Scientist: The target is an SCP domain-containing protein from Hydrogenophaga crassostreae.
Target sequence: MQQINAARASGRTCGSAPRPATTPLVWNANLQVAAARHSTDMAKNNFFDHTGSDGSTLGVRATAAGYIWRGIGENIAAGQSSVTSVMNGWLASPGHCNNIMESSFNDVALACVSQPGTKYGKYWTMELGRR
Starting antibody Fv, heavy then light, each chain numbered sequentially: VH: DVQLQESGPSLVKPSQTLSLTCSVTGDSVTSNYWSWIRKFPGNRLEYMGYVYLRGKTKYNPSLKSRISITRDTSKNQYYLDLNSVTTEDTATYYCANTNYGYWGQGTLVTVSA VL: DIVLTQSPATLSVTPGNSVSLSCRASQSVDELLHWYQQKSHESPRLLIKYASELESGIPSRFSGSGSGTDFTLSINSVETEDFGMYFCQQSTYESDTFGGGTKLEIK

Structure prediction before any mutation:
Amino acid sequence: MQQINAARASGRTCGSAPRPATTPLVWNANLQVAAARHSTDMAKNNFFDHTGSDGSTLGVRATAAGYIWRGIGENIAAGQSSVTSVMNGWLASPGHCNNIMESSFNDVALACVSQPGTKYGKYWTMELGRR
Amino acid sequence: DVQLQESGPSLVKPSQTLSLTCSVTGDSVTSNYWSWIRKFPGNRLEYMGYVYLRGKTKYNPSLKSRISITRDTSKNQYYLDLNSVTTEDTATYYCANTNYGYWGQGTLVTVSA
Amino acid sequence: DIVLTQSPATLSVTPGNSVSLSCRASQSVDELLHWYQQKSHESPRLLIKYASELESGIPSRFSGSGSGTDFTLSINSVETEDFGMYFCQQSTYESDTFGGGTKLEIK
Repeated sequence: MQQINAARASGRTCGSAPRPATTPLVWNANLQVAAARHSTDMAKNNFFDHTGSDGSTLGVRATAAGYIWRGIGENIAAGQSSVTSVMNGWLASPGHCNNIMESSFNDVALACVSQPGTKYGKYWTMELGRR
Repeated sequence: DVQLQESGPSLVKPSQTLSLTCSVTGDSVTSNYWSWIRKFPGNRLEYMGYVYLRGKTKYNPSLKSRISITRDTSKNQYYLDLNSVTTEDTATYYCANTNYGYWGQGTLVTVSA
Repeated sequence: DIVLTQSPATLSVTPGNSVSLSCRASQSVDELLHWYQQKSHESPRLLIKYASELESGIPSRFSGSGSGTDFTLSINSVETEDFGMYFCQQSTYESDTFGGGTKLEIK
């Protein structure tokens, strides 16, 4: 949470796109359910993809978790052992960076699920949303 | 009790396509990561790529223009096609699920005129 | 493109002594570093996964340590069956690569 809002508090460049500083996001319990579901799915079924093992999309998962949205975004990562490591990777990736810096989002949640024996061991999901 | 077995030709001429089959028993090729790895003379291993979820693939960039990994879920097999081979592609080819330590016995493929 | 550098290239040891094999990554692979043994005419055998997790059926004289870029495989009291090639392998989403190997041979 703190690192996400620290990143948004300053202007930055995502790839070649300048992104101005923007408002802090608020942690959301319904997005947390969606984020935890997806990280658990990737860990349990040993895959890494935005599409769930049941074919679900990020919007479908957010709606199923009770989040009523007009916009939704998702960042995923696999293998990183700390929030600092995953945030650095996302901010260095233009698409992920754009999601973090998107001024229209109000809400965020982050989940990490560890599963020994899978290809990557740890699975991270950030859900971002606008109501 | 997962077993992997490579099959295919042991000799391929330069410029042809090297085609290998991996037969998998004890697990389904529809789940997990199924890869091809080769060992060159001189004991160097190269991870060539894999097929996974919904038939998606990821390839070693050095091979990306020449490699194709596919699968047949009804036969529980997956395949390597390596186009435009040269003598530098002479190696022992393994099919594997490296995350769980499952490897085939390996098959030597020699590329020679 | 993540390069794994293994050292030494060859290590001669008298059975009963302990050894350490090094693997260095060109950039962080977190804990996604695995160790294999390959004897002549055999397929690679997984020893250690996630830098330090001993694979089932592997003797406890094998252990692994490290994180990020510097990793070590240790063999306490080497036995004659341990001679052969040892490879590290990394499995980050960016790529999958192998090290060049260390040959462990009898002194």

Colleague: The structures and the binding effects discussed here all come from computation; they are plausible, but none has been measured.

Scientist: Take heavy Arg54→Lys / light Leu32→His / light Tyr93→Arg. In the starting design, heavy Arg54 in CDR-H2 packs on target Thr51 and hydrogen-bonds to the backbone of Gly52. Light Leu32 in CDR-L1 packs on Gly79 and Tyr120, and light Tyr93 in CDR-L3 on Phe48 and Tyr120. What happens?

Colleague: Predicted binding is sharply reduced, so the starting design remains the working design. The model finds no trustworthy placement for this variant, so its new contacts can't be read. One likely factor is the charged Arg93, a poor match for a spot facing target Phe48 and Tyr120, but the three replacements aren't separated.

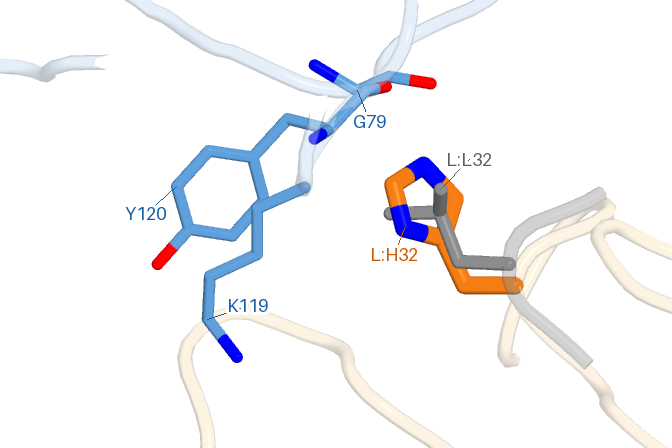
Light Leu32→His, laid onto the earlier design's pose, with target Gly79, Lys119 and Tyr120; the old side chain is gray, the new one orange and the target blue. The close-ups each come from a single predicted structure, whose polar contacts are dashed; the text follows the consensus of the predictions, so the two can differ.

Scientist: Next is heavy Lys56→Ser / light Asp30→Pro / light Asp96→Pro. Heavy Lys56, in CDR-H2, forms a salt bridge with target Asp49, and light Asp96, in CDR-L3, forms one with target Lys119. Light Asp30, in CDR-L1, only grazes Gly79, Gln80, Ser81 and Ser85.

Colleague: This variant ranks far worse in silico and is dropped. Again the predicted pose is too uncertain to show what the new residues touch. Serine and proline carry no charge, so neither salt bridge can form, which probably accounts for much of the loss.

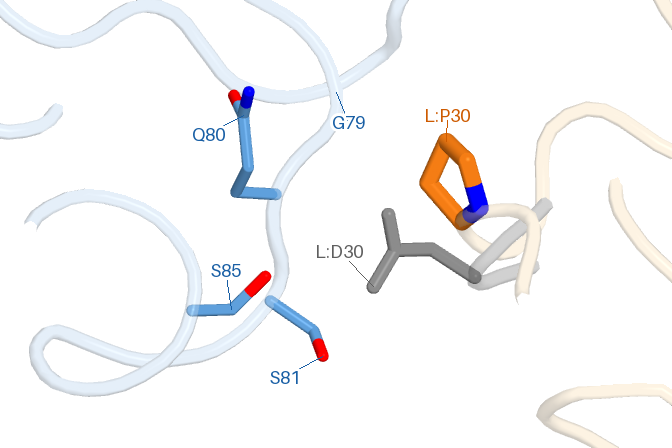
Light Asp30→Pro, laid onto the earlier design's pose, with target Gly79, Gln80, Ser81 and Ser85.

Scientist: What about two tryptophans in CDR-L1, light Asp30→Trp / light Leu32→Trp? Asp30 makes those slight contacts around Gly79 to Ser85, while Leu32 packs on target Gly79 and Tyr120.

Colleague: The modelled interface deteriorates badly, and the working design stays unchanged. No reliable arrangement emerges for either tryptophan. Two such bulky side chains may simply be too large for this part of the interface, though the pair can't tell us which one matters more.

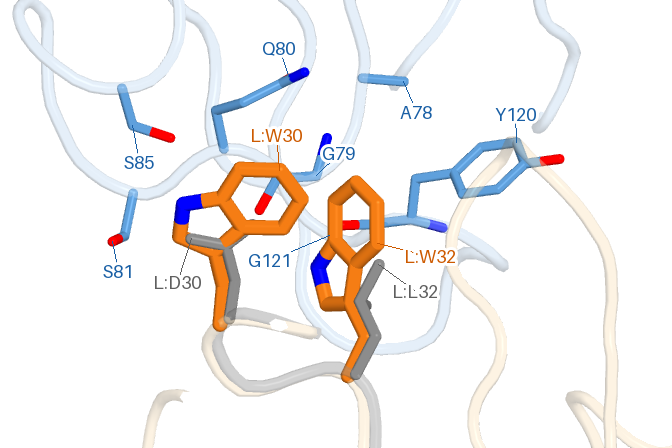
Light Leu32→Trp and Asp30→Trp, laid onto the earlier design's pose, with target residues including Gly79, Gln80, Ser81 and Tyr120.

Scientist: Now heavy Asn32→Arg / heavy Tyr50→Lys / light Tyr50→Gly. Heavy Asn32, in CDR-H1, hydrogen-bonds to target Asn46, and heavy Tyr50, in CDR-H2, packs on Lys119. Light Tyr50, in CDR-L2, hydrogen-bonds to the backbone of Gly117 and Thr118 and packs on Gly121.

Colleague: It is predicted to weaken binding greatly, so none of the three is kept. The new contacts remain unknown for want of a dependable pose. Heavy Lys50 would bring a positive charge towards target Lys119, a plausible source of repulsion, while glycine in the light chain has no side chain to replace tyrosine's contacts.

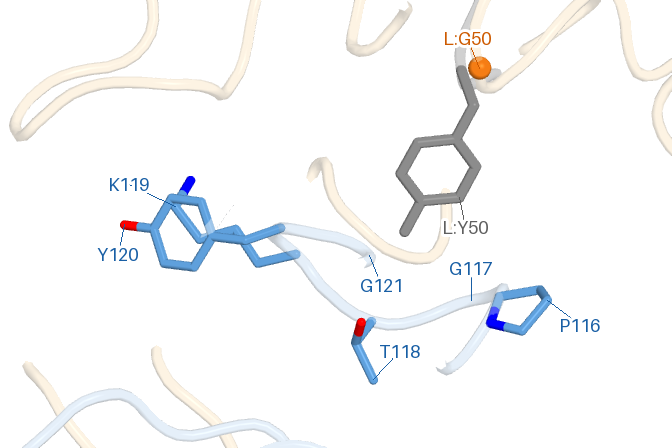
Light Tyr50→Gly, laid onto the earlier design's pose, with target residues including Gly117, Thr118, Lys119 and Gly121.

Scientist: Consider heavy Leu53→Phe / light Tyr93→Pro. Heavy Leu53, in CDR-H2, packs on target Phe47; light Tyr93 packs on Phe48 and Tyr120.

Colleague: This variant outperforms its parent in silico, and both replacements enter the working design. Heavy Phe53 still packs on Phe47 and now also reaches Asp49, Thr51, Gly52 and Ser53. Light Pro93 keeps the contacts with Phe48 and Tyr120. The larger aromatic ring at heavy 53 offers a sensible explanation, although the two changes came together.

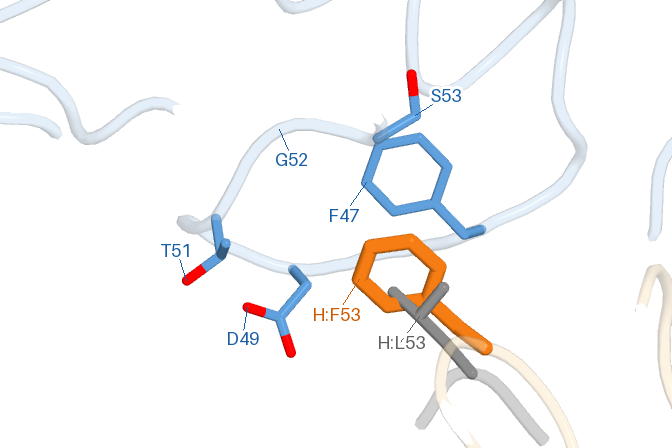
Heavy Leu53→Phe with target Phe47, Asp49, Thr51, Gly52 and Ser53.

Scientist: From there, heavy Tyr50→Thr / light Asp30→Glu. Heavy Tyr50 packs on target Lys119. Light Asp30 now packs on Gln80 and hydrogen-bonds to Ser85.

Colleague: Predicted binding falls steeply, and the working design keeps Tyr50 and Asp30. The model can't settle on a pose, so any replacement contacts are unknown. Glutamate preserves the negative charge, but threonine gives up the aromatic ring beside Lys119; that loss is a reasonable suspect, not a proven one.

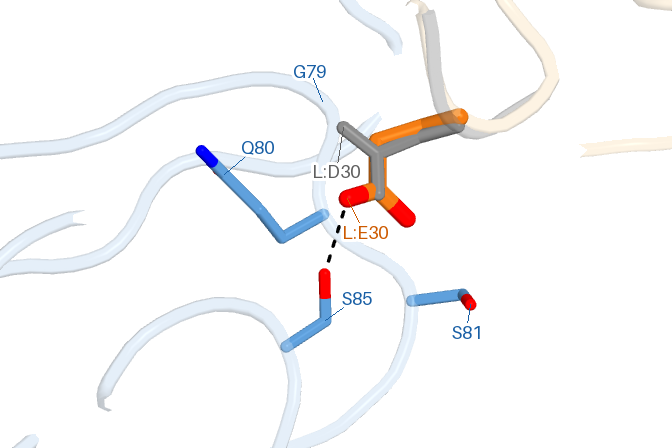
Light Asp30→Glu with target Gly79, Gln80, Ser81 and Ser85.

Scientist: How does heavy Tyr52→Glu / heavy Tyr100→Lys fare? Tyr52, in CDR-H2, has only marginal contact with target Phe48 and Asp49, while Tyr100, in CDR-H3, packs on Gly117.

Colleague: Predicted binding is essentially unchanged, and the replacements aren't carried forward. Glu52 has no lasting contact with the target, and Lys100 only brushes Gly117. Elsewhere, heavy Arg54 gains hydrogen bonds to the backbone of Thr51 and Gly52, while heavy Phe53 loses Asp49 and heavy Asn99 loses its hydrogen bond to the backbone of Lys119. Those gains and losses may roughly cancel.

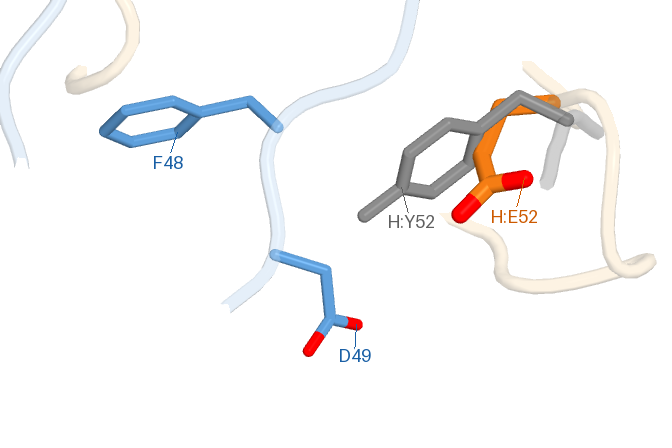
Heavy Tyr52→Glu with target Phe48 and Asp49.

Scientist: And heavy Tyr50→Phe / light Asp30→Asn? The heavy tyrosine packs on target Lys119; the light aspartate packs on Gln80 and hydrogen-bonds to Ser85.

Colleague: The variant ranks about level with the working design, which stays as it is. Phe50 still packs on Lys119. Asn30 packs on Gly79 and Gln80 but no longer hydrogen-bonds to Ser85, and light Tyr50 loses its packing on Gly121. Both replacements are close in size to the originals, and phenylalanine keeps the ring, which may be why so little changes.

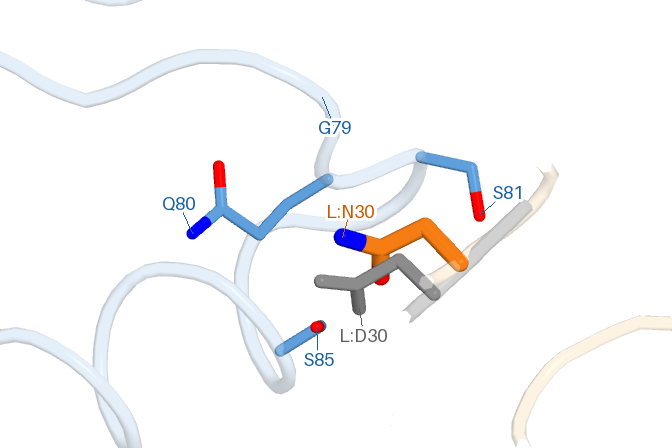
Light Asp30→Asn with target Gly79, Gln80, Ser81 and Ser85.

Scientist: Next, heavy Asn32→Asp / heavy Lys56→Pro. Asn32 hydrogen-bonds to target Asn46, and Lys56 holds its salt bridge with Asp49.

Colleague: The modelled interface deteriorates, so the working design retains both original residues. Asp32 is left with a faint contact to Asn46, and Pro56 has no steady contact at all. Heavy Tyr52 and Arg54 newly pack on Phe47, and Arg54 hydrogen-bonds to the backbone of Thr51, but heavy Phe53 loses Asp49 and Ser53. Losing the charge pair with Asp49 probably hurts, though Asp32 may contribute.

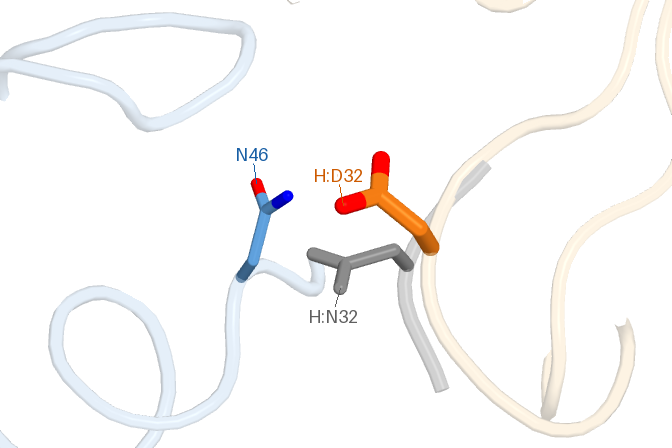
Heavy Asn32→Asp with target Asn46.

Scientist: What of two CDR-L3 changes, light Ser91→Thr / light Pro93→His? Ser91 lies at the edge of target Lys119 and Tyr120, and Pro93 packs on Phe48 and Tyr120.

Colleague: It underperforms in silico and isn't adopted. Thr91 touches the same two residues just as lightly as serine did. His93 still packs on Phe48 but loses Tyr120. That lost contact is the clearest visible reason, with the polar histidine perhaps less suited to this spot than proline.

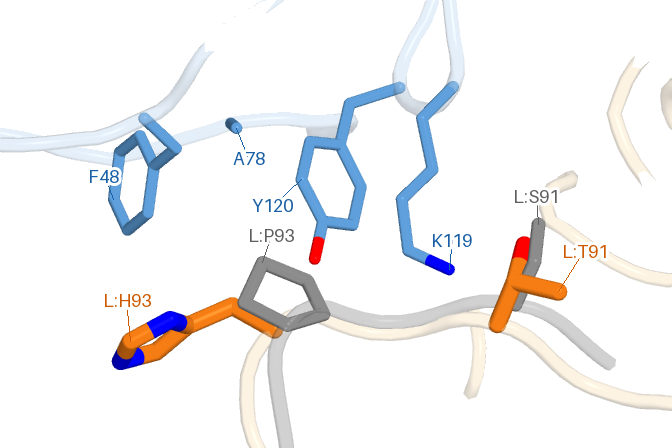
Light Pro93→His and Ser91→Thr with target Phe48, Ala78, Lys119 and Tyr120.

Scientist: Then heavy Arg54→Leu / light Asp30→Gly / light Asp96→Leu. Arg54 packs on target Thr51, Asp30 packs on Gln80 and hydrogen-bonds to Ser85, and Asp96 forms the salt bridge with Lys119.

Colleague: Predicted binding drops drastically, and all three replacements are left behind. With no credible pose, the new contacts can't be described. Leucine can't pair with the positive charge of Lys119, so the missing salt bridge is a likely contributor, one of several possible.

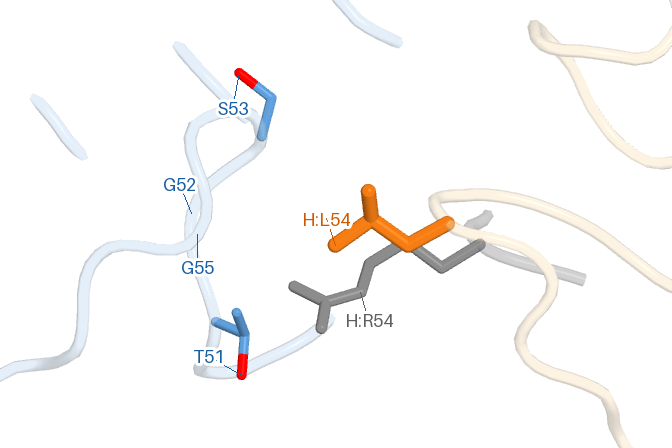
Heavy Arg54→Leu with target Thr51, Gly52, Ser53 and Gly55.

Scientist: Now heavy Tyr100→Glu / light Glu31→Lys / light Ser91→Tyr. Heavy Tyr100 packs on target Gly117. Light Glu31, in CDR-L1, scarcely meets Ser81, and light Ser91 has slight contact with Lys119 and Tyr120.

Colleague: This one is predicted to strengthen binding and becomes the working design. Light Tyr91 now packs firmly on Lys119 and Tyr120, whereas heavy Glu100 just skims Gly117 and light Lys31 has no steady contact. Light Asp30 gains hydrogen bonds to Ser81, side chain and backbone. Light Tyr50 exchanges its hydrogen bond to the backbone of Thr118 for one to Gly79's. Heavy Asn32 and Asn99 lose theirs to Asn46 and the Lys119 backbone. Tyrosine's larger aromatic surface at light 91 is a plausible source of the gain, but the replacements weren't isolated.

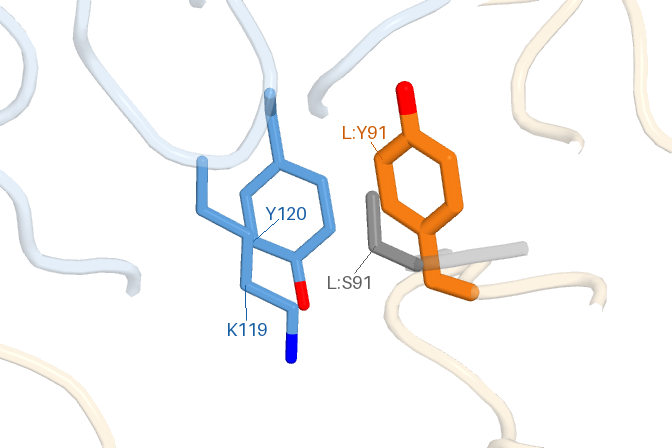
Light Ser91→Tyr with target Lys119 and Tyr120.

Scientist: On that background, light Thr92→Leu / light Asp96→Glu. Thr92, in CDR-L3, has a minor contact with target Tyr120; Asp96 forms the salt bridge with Lys119.

Colleague: Predicted binding is improved, and both replacements are carried forward. Glu96 keeps the salt bridge with Lys119, as its matching charge allows. Leu92 lightly touches Gln80 and Tyr120. Yet light Leu32 loses its packing on Tyr120, and light Pro93 loses Ala78, so the contacts alone don't explain the gain.

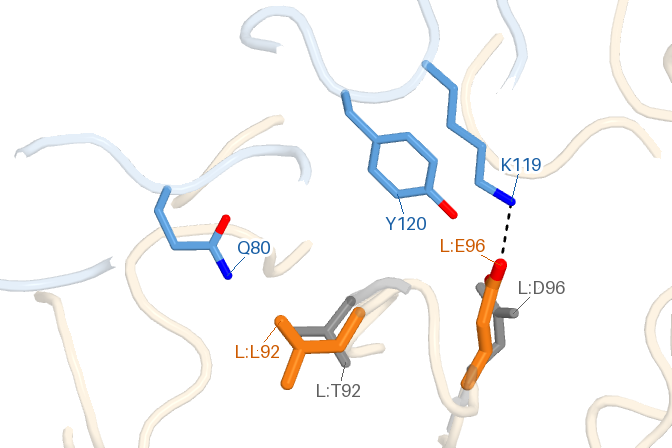
Light Asp96→Glu and Thr92→Leu with target Gln80, Lys119 and Tyr120.

Scientist: Try heavy Asn32→Ser / heavy Tyr50→Trp / light Pro93→Trp. Asn32 now has just a weak contact with target Asn46, and heavy Tyr50 a weak one with Lys119 and Tyr120. Light Pro93 packs on Phe48 and Tyr120.

Colleague: The variant ranks worse in the predictions, so the working design stands. Ser32 still barely meets Asn46, while heavy Trp50 packs on Lys119. Light Trp93 leaves Phe48 and Tyr120 for Ala77, Gly89 and His96. Heavy Asn99 gains a hydrogen bond to the backbone of Thr118, and light Glu94 packs on Phe48. Tryptophan may be too bulky to sit where proline did.

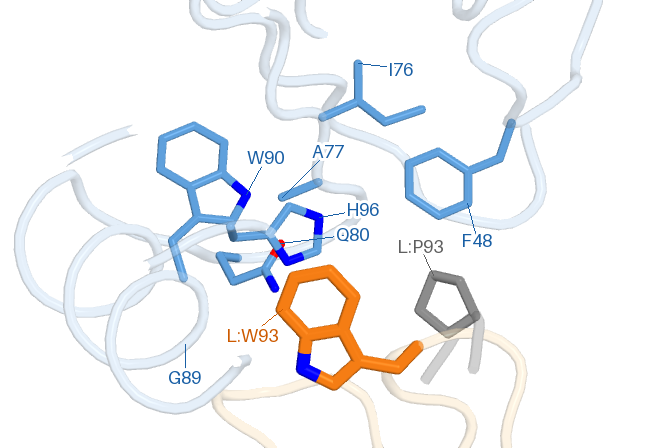
Light Pro93→Trp with target residues including Phe48, Ala77, Gly89 and His96.

Scientist: And heavy Tyr33→Leu / heavy Tyr50→Gly? Tyr33, in CDR-H1, packs on target Lys119, and Tyr50 weakly contacts Lys119 and Tyr120.

Colleague: Predicted binding is greatly reduced, and both tyrosines stay. Leu33 still packs on Lys119, but Gly50 has no steady contact. Removing two aromatic rings near Lys119 is the likeliest cause; which one matters more is unresolved.

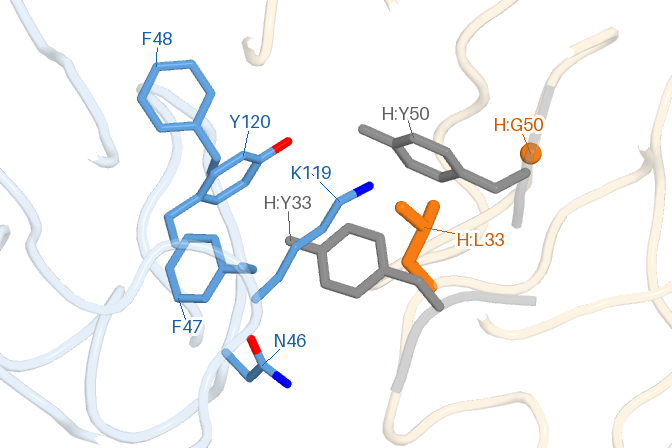
Heavy Tyr33→Leu and Tyr50→Gly with target residues including Asn46, Phe48, Lys119 and Tyr120.

Scientist: What about heavy Tyr50→Lys / light Asp30→Thr? Tyr50 has that weak contact with target Lys119 and Tyr120. Asp30 packs on Gln80 and Ser81 and hydrogen-bonds to Ser81, through side chain and backbone, and to Ser85.

Colleague: It underperforms by a wide margin in silico, leaving the working design in place. The model gives no firm pose from which to read contacts. Lysine near Lys119 again suggests charge repulsion, but losing Asp30 could matter as well.

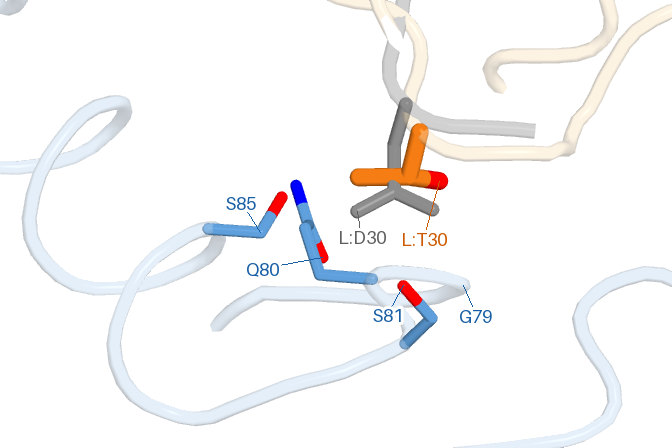
Light Asp30→Thr, laid onto the earlier design's pose, with target Gly79, Gln80, Ser81 and Ser85.

Scientist: Then heavy Tyr33→Arg / light Tyr91→Phe. The heavy tyrosine packs on target Lys119, the light one on Lys119 and Tyr120.

Colleague: The modelled interface collapses in quality, and neither replacement is kept. Its contacts can't be assigned with any confidence. Arg33 would set one positive charge near another, which looks more disruptive than tyrosine to phenylalanine, but the two weren't tested apart.

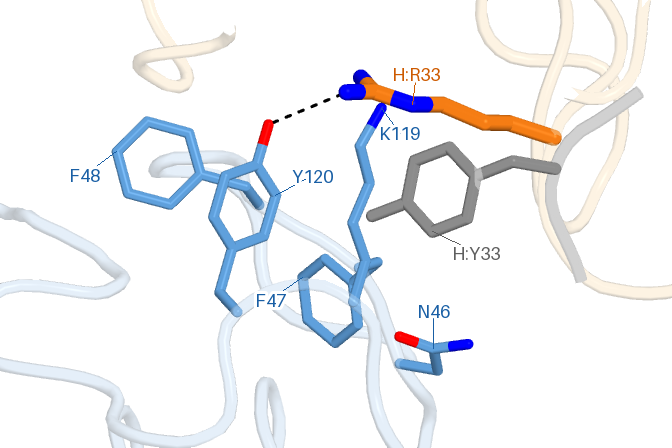
Heavy Tyr33→Arg with target residues including Asn46, Phe48, Lys119 and Tyr120.

Scientist: Which design stands as the overall best?

Colleague: The one carrying heavy Leu53→Phe / heavy Tyr100→Glu / light Glu31→Lys / light Ser91→Tyr / light Thr92→Leu / light Tyr93→Pro / light Asp96→Glu. It ranks far better than the start in the predictions, with a confidently modelled interface.
Final design: VH: DVQLQESGPSLVKPSQTLSLTCSVTGDSVTSNYWSWIRKFPGNRLEYMGYVYFRGKTKYNPSLKSRISITRDTSKNQYYLDLNSVTTEDTATYYCANTNEGYWGQGTLVTVSA VL: DIVLTQSPATLSVTPGNSVSLSCRASQSVDKLLHWYQQKSHESPRLLIKYASELESGIPSRFSGSGSGTDFTLSINSVETEDFGMYFCQQYLPESETFGGGTKLEIK

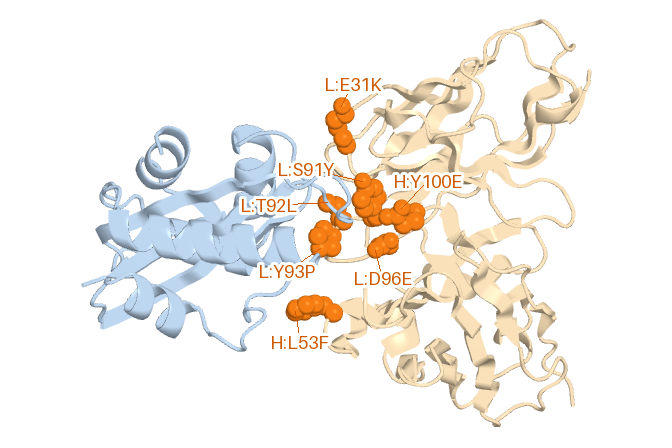
The whole final complex, with the target pale blue, the binder pale orange and the side chains that differ from the start shown as orange spheres.

Scientist: So what does this target want from a binder?

Colleague: The predictions favor matching its charges first. Target Lys119 calls for an acid at light 96, where aspartate and glutamate both keep the salt bridge; the variants with proline or leucine there fare far worse. Target Asp49 favors lysine at heavy 56.

Around Lys119, aromatic residues look best: tyrosine at heavy 33 and light 91, and tyrosine or phenylalanine at heavy 50. Avoid adding positive charge at heavy 33 or 50. Near target Phe47, phenylalanine at heavy 53 is favored. Against Phe48 and Tyr120, compact proline at light 93 is the best supported choice; arginine, histidine and tryptophan all appear in weaker variants.

On the light chain, keep Asp30 for the target's serines, though asparagine may be tolerated, and keep Leu32, since variants with histidine or tryptophan there do badly. Heavy 52 and 100 seem more forgiving. Most of these replacements came in combinations, so each lesson is a lead to test singly, not a settled rule.